# Designing a nanobody against a Campylobacterales lipase

Target, a lipase from Campylobacterales: MEDIRICYMGDSFVKGIGDPNKLGWAGRLSYISQNSERNITNYNLGVRGDTSADILARWESEAKVRLPHFSINCVVFSFGVNDTIVENGIARVAIAQSMKNLRDILGVAKVKYNTLMIGPPPIDDERQNISIKSYDEAYASVCNMLGVNYLSIFDKLINDEVWMEEVRNNDHAHPRENGYDILSQYIYDWSGWWFA

Starting nanobody, numbered sequentially along the chain: QVQLVESGGGLVRPGGSLRLSCAASGSISSINILGWYRQAPGKQRELVARITSDGSTRYADSVKGRFTISRDNAKNAVYLQMNSLKPEDTAVYYCNAKLFMTQITQYWGQGTQVTVSS

The two are predicted to dock like this:
């Protein structure tokens, strides 16, 4: 029996805000990845409102407590939407600093743990989505340079009527149960996912 | 180290069958997951089927009931039996192996072309 431990690090989307089932995509992904040969410990470490800077500040200490050296240890990062929020005319974390934060996170994480990055999703805001798409592309470039597998989800989800309708009908940012189902299945079918 | 060599691809008419084979160098019993992925032009590589060391299988919805994955530990081989083939099954098919130690590693074959055309 393989002892697998996964820390899902990110923001409200990792946490699964909007999901009435309280699983998000992280809980669903862990569930469908489990079988008789592997025991998956699922640590959902999403924090509402977190930026790349917030993740940088907390991820390593939180992972260390949960990922002992004797297990198969995995970290999945997903963030970026909150970086693009404009406050007082300025993004909470500008794209250049956001890229630097990601490089600093992944430079350590990839040496210590099995590491993946999932890109930021779209929301119900056309102007902010232009920015989110730019961060998605920048993150893909950073991950490619570092040799960390990256899944871009923005284009998939902006063109998904279920995701976008649930976001619009909820709070203009977060989907409901069907959107999280779609996202979890998209990640599971990706060749970079460890357990598919 | 694991090296993977695919065979069995080719051209087939709709409704036909093909059997893909993948020979793995190394112990198959030490490989946690063996699987098949496919990639059509302009599309993302996608899971077709995978099989674990305990024999547990998973199939993409688009191939359920038509494709069967199997594993032969004595020959260090994994197979994909593809029946009732459709034009949308046309793709390069890749063998994949995942080994779970402290670091998860995966290995890919070179790919074999499957073309379903009248």
């Amino acid at each position: 029996m393989e002892d697998i431990r996964i820390c899902y690090m990110g923001d409200s989307f990792v946490k699964g805000i909007g999901d009435p089932n309280k699983l998000g995509w992280a809980g669903r992904l862990s569930y469908i990845s489990q079988n008789s040969e592997r025991n998956i410990t699922n640590y959902n470490l999403g924090v509402r409102g977190d930026t790349s800077a917030d993740i940088l500040a907390r991820w390593e200490s939180e992972a260390k407590v949960r990922l002992p050296h004797f297990s198969i240890n995995c970290v999945v990062f997903s963030f970026g939407v909150n970086d693009t929020i404009v406050e007082n005319g300025i993004a909470r974390v500008a794209i250049a600093q956001s890229m630097k934060n990601l490089r600093d996170i992944l430079g350590v994480a990839k040496v210590k743990y099995n590491t993946l990055m999932i890109g930021p999703p779209p929301i119900d805001d056309e102007r902010q989505n232009i920015s989110i798409k730019s961060y998605d592309e920048a993150y893909a470039s950073v991950c490619n340079m570092l040799g960390v597998n990256y899944l871009s989800i923005f284009d998939k989800l902006i063109n998904d009527e279920v995701w976008m309708e649930e976001v619009r009908n909820n709070d203009h940012a977060h989907p409901r149960e069907n959107g999280y189902d779609i996202l979890s299945q998209y990640i599971y079918d990706w060749s970079g996912w460890w357990f598919a | 180290q694991v090296q993977l060599v695919e065979s069995g691809g080719g051209l087939v008419r709709p409704g036909g069958s093909l059997r893909l084979s993948c020979a793995a160098s190394g112990s198959i019993s030490s490989i946690n997951i063996l699987g098949w992925y496919r990639q059509a032009p302009g599309k993302q590589r996608e899971l077709v089927a995978r099989i674990t060391s305990d024999g547990s299988t998973r199939y993409a919805d688009s191939v359920k009931g038509r494709f069967t994955i199997s594993r032969d530990n004595a020959k260090n081989a994994v197979y994909l039996q593809m029946n009732s083939l459709k034009p949308e099954d046309t793709a390069v098919y890749y063998c994949n192996a995942k080994l779970f130690m402290t670091q998860i590693t995966q290995y890919w074959g070179q790919g074999t072309q499957v073309t379903v055309s009248s």

None of these binders has been made or tested; all structures and binding effects are predictions.

## The loops facing target E2 and E37

Do the substitutions N32->A in CDR1 and D54->H in CDR2 together make the binder stick better?

Result: No, predicted binding is far worse. N32 hydrogen-bonds to target E2, and D54 to target S36 and E37. The candidate cannot be placed reliably, and neither substitution can be blamed individually. The starting design remains the baseline.

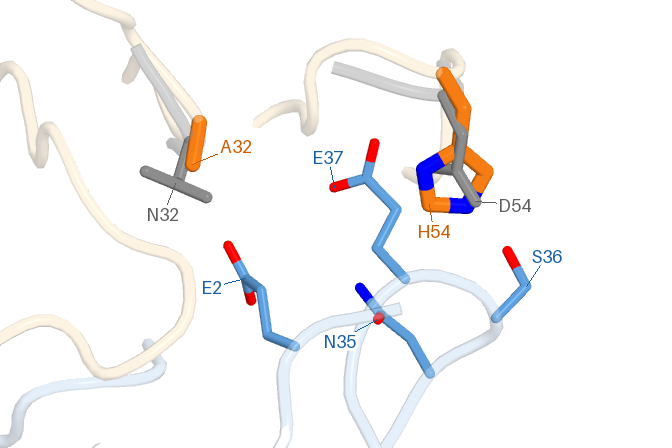
N32->A and D54->H, overlaid on the earlier pose near target E2, S36 and E37, with old side chains gray, new ones orange and target residues blue. These views use one predicted model apiece and draw its polar contacts as dashes; the description keeps to bonds found in a majority of the models.

## CDR3 and the target's C-terminal region

Would Q103->F in CDR3 change how the binder holds the target?

Result: Yes, it is predicted to bind more strongly. The glutamine only grazes target N114, whereas phenylalanine lies against target V111, K112 and Y113. The ring probably buries surface that was going unused. F103 joins the baseline.

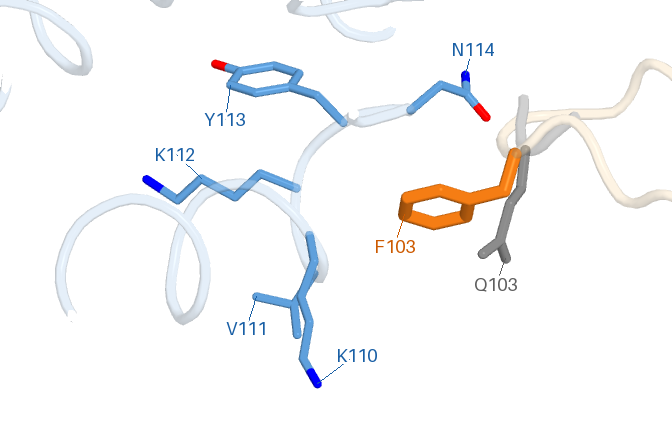
Q103->F beside target V111, K112, Y113 and N114.

Should we expect F100->L, also in CDR3, to boost binding?

Result: Yes, a boost is predicted. Phenylalanine touches target E2 and F195, while leucine keeps only F195. Elsewhere, binder R58 gains a hydrogen bond to target Q185, and binder R50 no longer sits close to the similarly charged target R38. The smaller side chain may let the nanobody settle differently. L100 is kept.

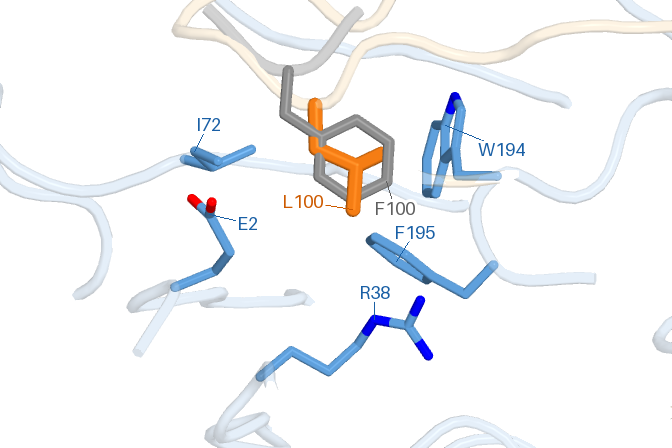
F100->L among target E2, I72, W194 and F195.

Does R50->N in CDR2 improve the binder's grip?

Result: No, computed binding is much worse, so R50 stays. The arginine rests against target Y188 and A196, hydrogen-bonding to Y188 and to the A196 backbone. Asparagine is probably too short to do this, although the candidate yields no dependable structure to check.

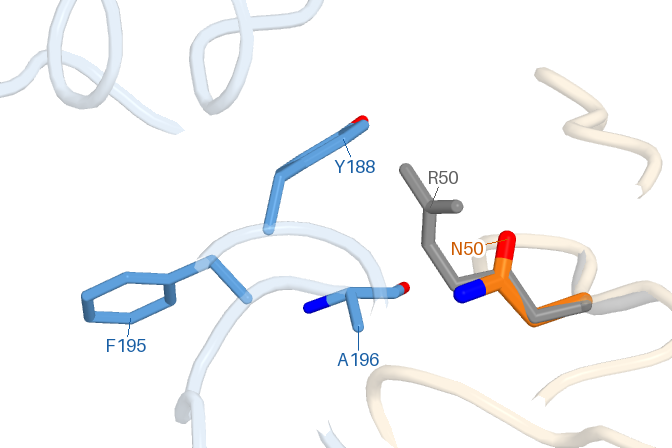
R50->N, overlaid on the earlier pose near target Y188, F195 and A196.

Would F103->G bind any differently from the baseline?

Result: Yes, far more weakly in the prediction, and F103 is retained. Glycine gives up the packing against target V111, K112 and Y113 and merely brushes N114. As with the original glutamine, leaving this patch uncovered appears costly.

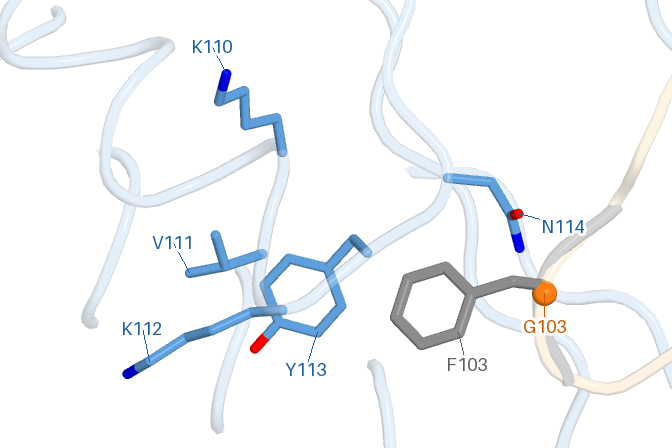
F103->G beside target V111, K112, Y113 and N114.

Is I104->P in CDR3 likely to boost binding?

Result: No, expect a steep decline, so I104 stays. Isoleucine nestles among target I72, N114, W194 and F195, and its backbone hydrogen-bonds to N114. Proline lacks a backbone NH and restricts the loop's shape, either of which could explain why no credible binding arrangement emerges.

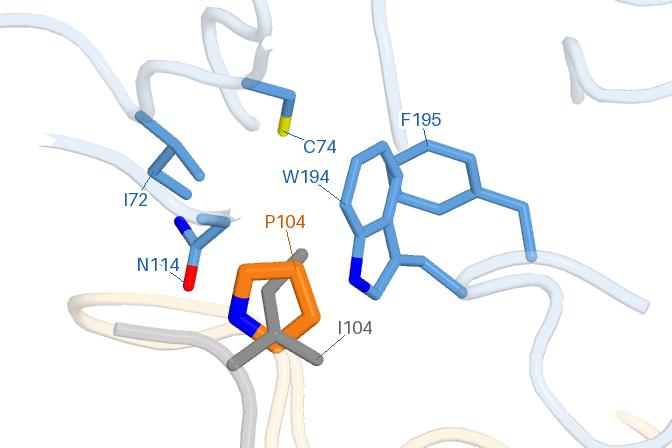
I104->P among target I72, N114, W194 and F195.

Does L100->G make the binder stick better?

Result: No, predicted binding falls sharply, and the baseline stands. Leucine leans on target F195, while the glycine candidate has no well-defined position on the target. Removing the side chain probably both sacrifices that packing and loosens CDR3.

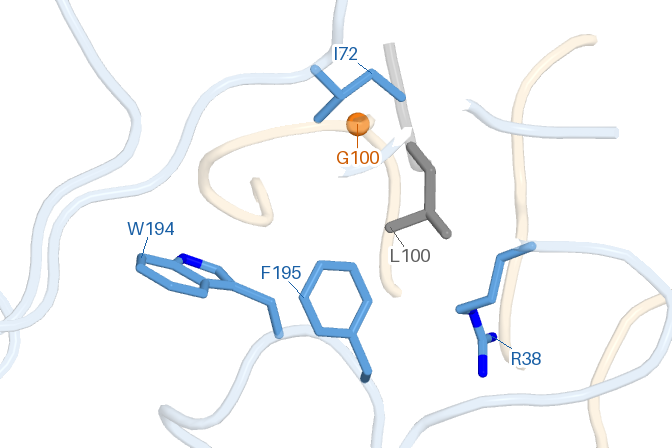
L100->G, overlaid on the earlier pose near target I72, W194 and F195.

Would L100->T make a difference to binding?

Result: Yes, modelled binding is weaker, and leucine stays. Threonine touches target E2 and I72 but loses F195. A short, partly polar side chain seems a poor replacement for one that reaches the aromatic ring.

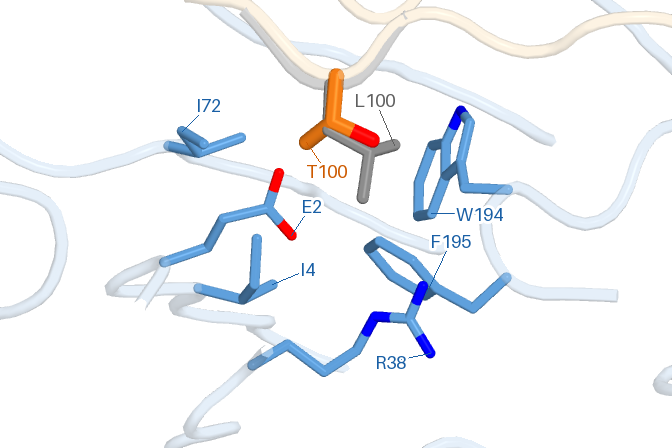
L100->T among target E2, I72 and F195.

## CDR2 and its target neighbours

Should we expect a boost from R58->Y in CDR2?

Result: Yes, stronger binding is expected. Arginine forms a salt bridge with target D189, hydrogen-bonds to Q185 and packs against Y188. Tyrosine keeps the Q185 and Y188 contacts and trades the salt bridge for a hydrogen bond.

The binder's framework also engages: R45 meets target S191, while L47 meets Y188 and pairs backbone to backbone with D189. This closer seating may outweigh the lost charge pair. Y58 enters the baseline.

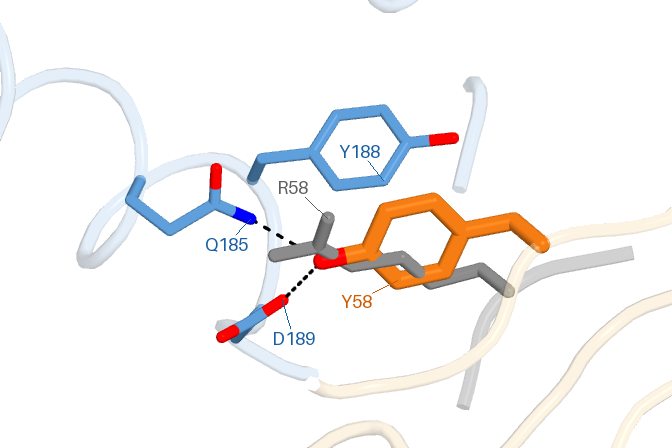
R58->Y beside target Q185, Y188 and D189.

Does T52->N in CDR2 help the binder stick?

Result: No, predicted binding is far worse, so T52 remains. Threonine only skims target N35, E37 and R38, and asparagine makes no lasting contact. Other contacts disappear too, including binder Y58's hydrogen bond to target D189 and binder I33's packing on target F195. The threonine may matter mainly for shaping its loop.

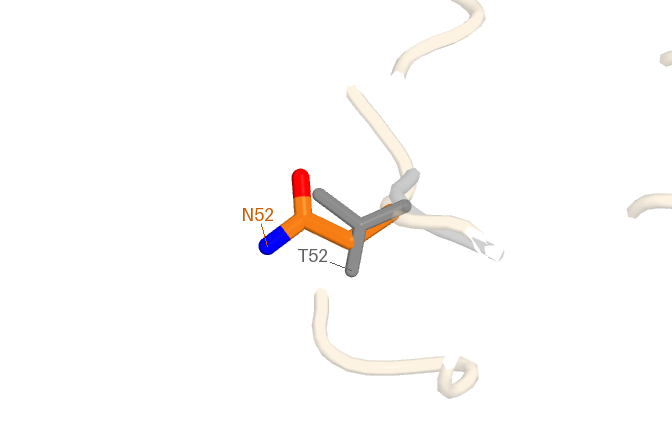
T52->N, with the earlier binder overlaid on the new pose and no target residue near enough to draw.

Would S53->R in CDR2 alter binding?

Result: No, predicted binding is essentially unchanged, and serine is kept. Serine hydrogen-bonds to target E37, while arginine adds salt bridges to target E2 and E37. The attraction may be offset by the cost of immobilizing a long side chain and stripping water from the charges.

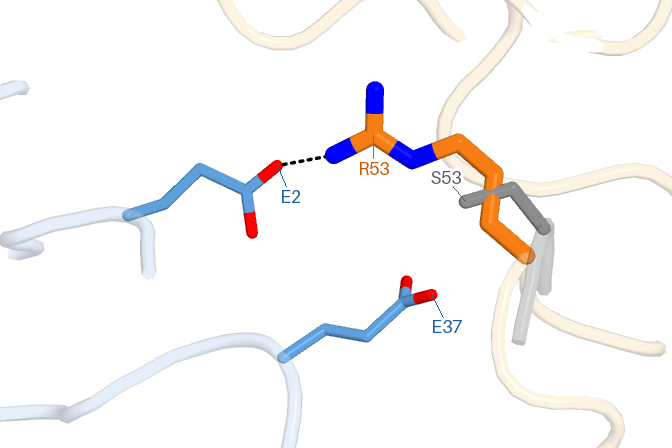
S53->R beside target E2 and E37.

## Around target F195 and Y188

With Y58 now in place, should we expect L100->G to boost binding?

Result: No, a large decline is again predicted, and L100 stays. Leucine here touches target E2 and F195, and the glycine candidate once more lacks a trustworthy placement. The gain in CDR2 does not appear to make this side chain dispensable.

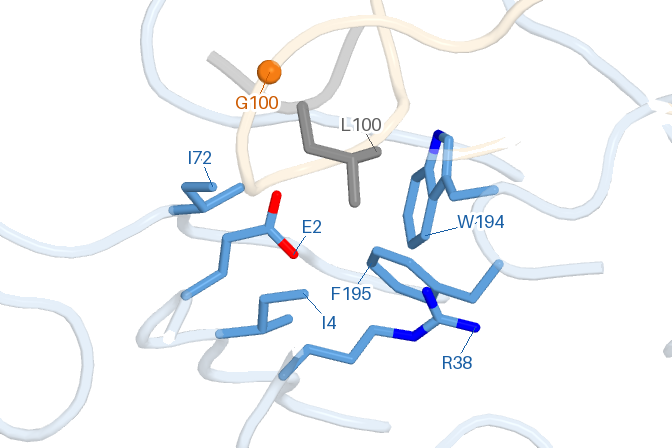
L100->G, overlaid on the earlier pose near target E2, W194 and F195.

Do N32->D in CDR1 and M101->G in CDR3 together make the binder stick better?

Result: Yes, computed binding improves, and both enter the baseline. The contacts do not explain why. Aspartate replaces a hydrogen bond to target E2 with a nearby like charge, and position 101 hardly reaches target I72 as either residue. Binder R50 gains a hydrogen bond to the target A196 backbone, but other contacts are lost. Neither substitution can be credited alone.

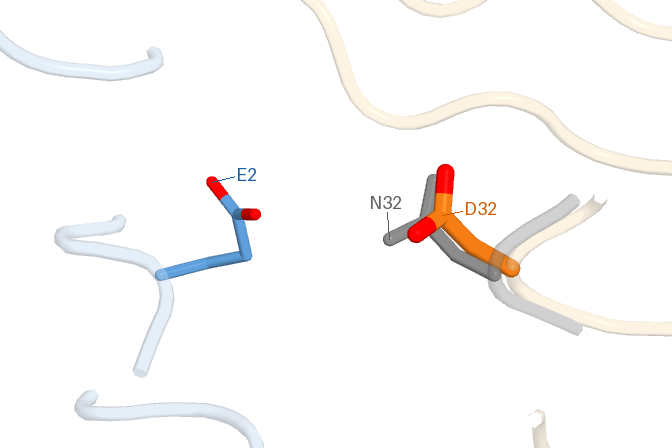
N32->D beside target E2.

Would L100->Y bind differently from the baseline?

Result: No, the prediction is about the same, so leucine remains. Tyrosine preserves the packing on target F195, reaches E2, and hydrogen-bonds to target R38 and the W194 backbone. Since phenylalanine did worse than leucine earlier, these bonds may only compensate for a less comfortable ring.

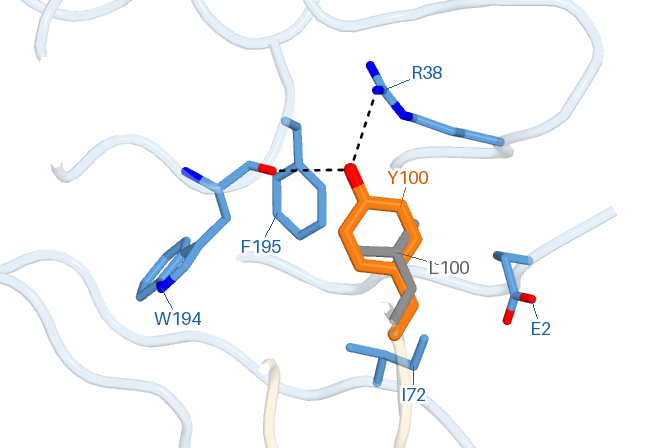
L100->Y among target E2, R38, W194 and F195.

Should we expect a boost from combining Y58->K and L100->M?

Result: No, expect a large decline; neither is kept. Methionine still reaches target F195. Lysine retains target Y188 and forms a salt bridge with D189, but loses the Q185 hydrogen bond. The framework contacts that arrived with Y58 also vanish. That casts suspicion on lysine, though the two effects cannot be separated.

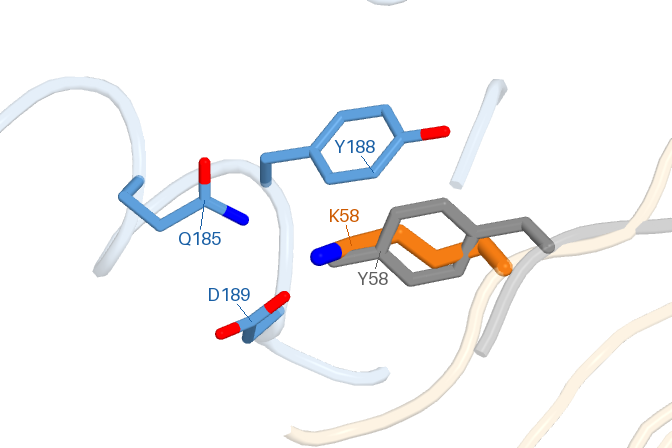
Y58->K beside target Q185, Y188 and D189.

Does I104->L make the binder stick better?

Result: No, predicted binding is much worse, and isoleucine stays. Leucine touches the same target residues, I72, N114, W194 and F195, and keeps the backbone hydrogen bond, so the contacts leave the drop unexplained. Isoleucine's branching near the backbone may fit the pocket or support the loop better.

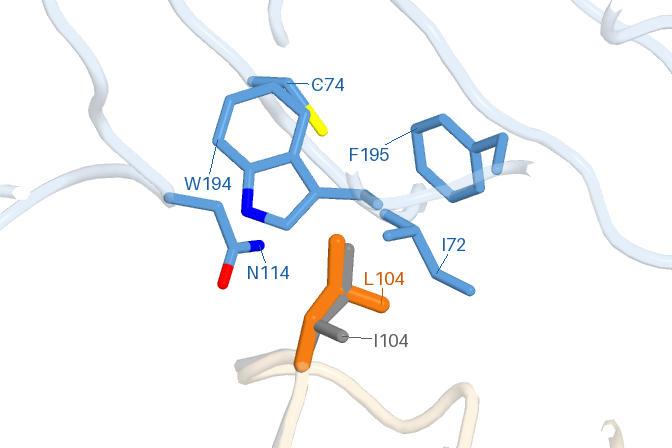
I104->L among target I72, N114, W194 and F195.

Would Y58->F change the strength of binding?

Result: Yes, it is predicted to be far weaker, and Y58 is retained. Phenylalanine still packs against target Y188 but cannot hydrogen-bond to Q185 or D189. Only the hydroxyl has been removed, which suggests that those bonds are central to tyrosine's advantage.

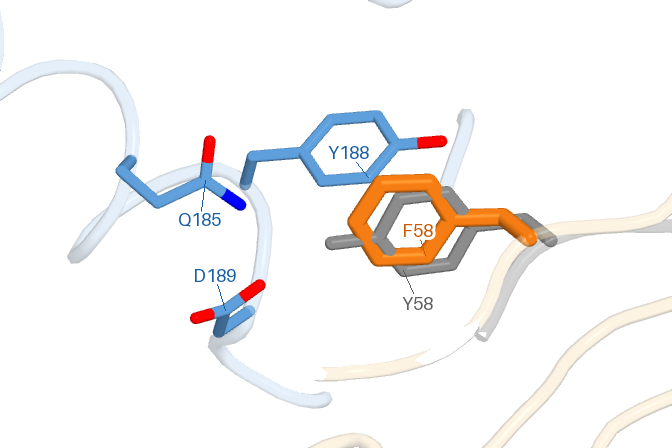
Y58->F beside target Q185, Y188 and D189.

## The whole interface

The best design carries N32->D, R58->Y, F100->L, M101->G and Q103->F. It is predicted to bind far better than the starting nanobody, with a confidently modelled interface.

Final sequence: QVQLVESGGGLVRPGGSLRLSCAASGSISSIDILGWYRQAPGKQRELVARITSDGSTYYADSVKGRFTISRDNAKNAVYLQMNSLKPEDTAVYYCNAKLLGTFITQYWGQGTQVTVSS

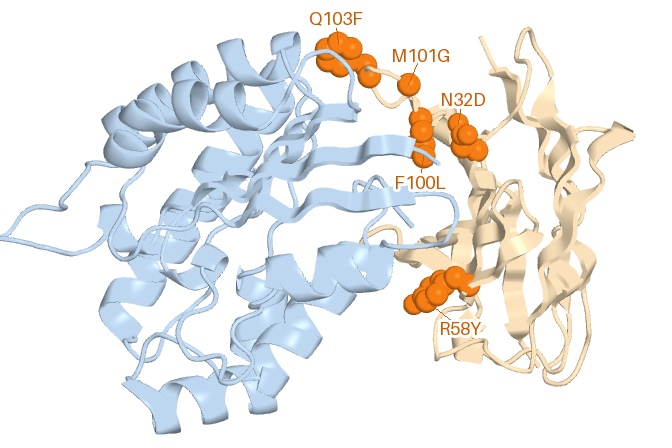
The final complex, with the target pale blue, the binder pale orange and side chains that differ from the start as orange spheres.

The predictions favor a hydrophobic CDR3 with closely matched shapes. Binder position 103 suits phenylalanine, covering target V111, K112 and Y113. Position 104 suits isoleucine among target I72, W194 and F195, with its backbone bonded to N114. Position 100 needs to reach target F195, and leucine or tyrosine serves.

In CDR2, the predictions favor tyrosine at 58, with its ring against target Y188 and its hydroxyl toward Q185 and D189. They also favor keeping the long R50 beside target A196 and the compact T52. D32 and G101 are supported only as a pair.

The substitutions to avoid, by these predictions, are glycine at 100 or 103, threonine at 100, proline or leucine at 104, asparagine at 50 or 52, and phenylalanine at 58. The pairs A32 with H54 and K58 with M100 also fare poorly. Added salt bridges bring no computed gain at 53, and this target appears to reward close packing and well-placed hydrogen bonds more than extra charge.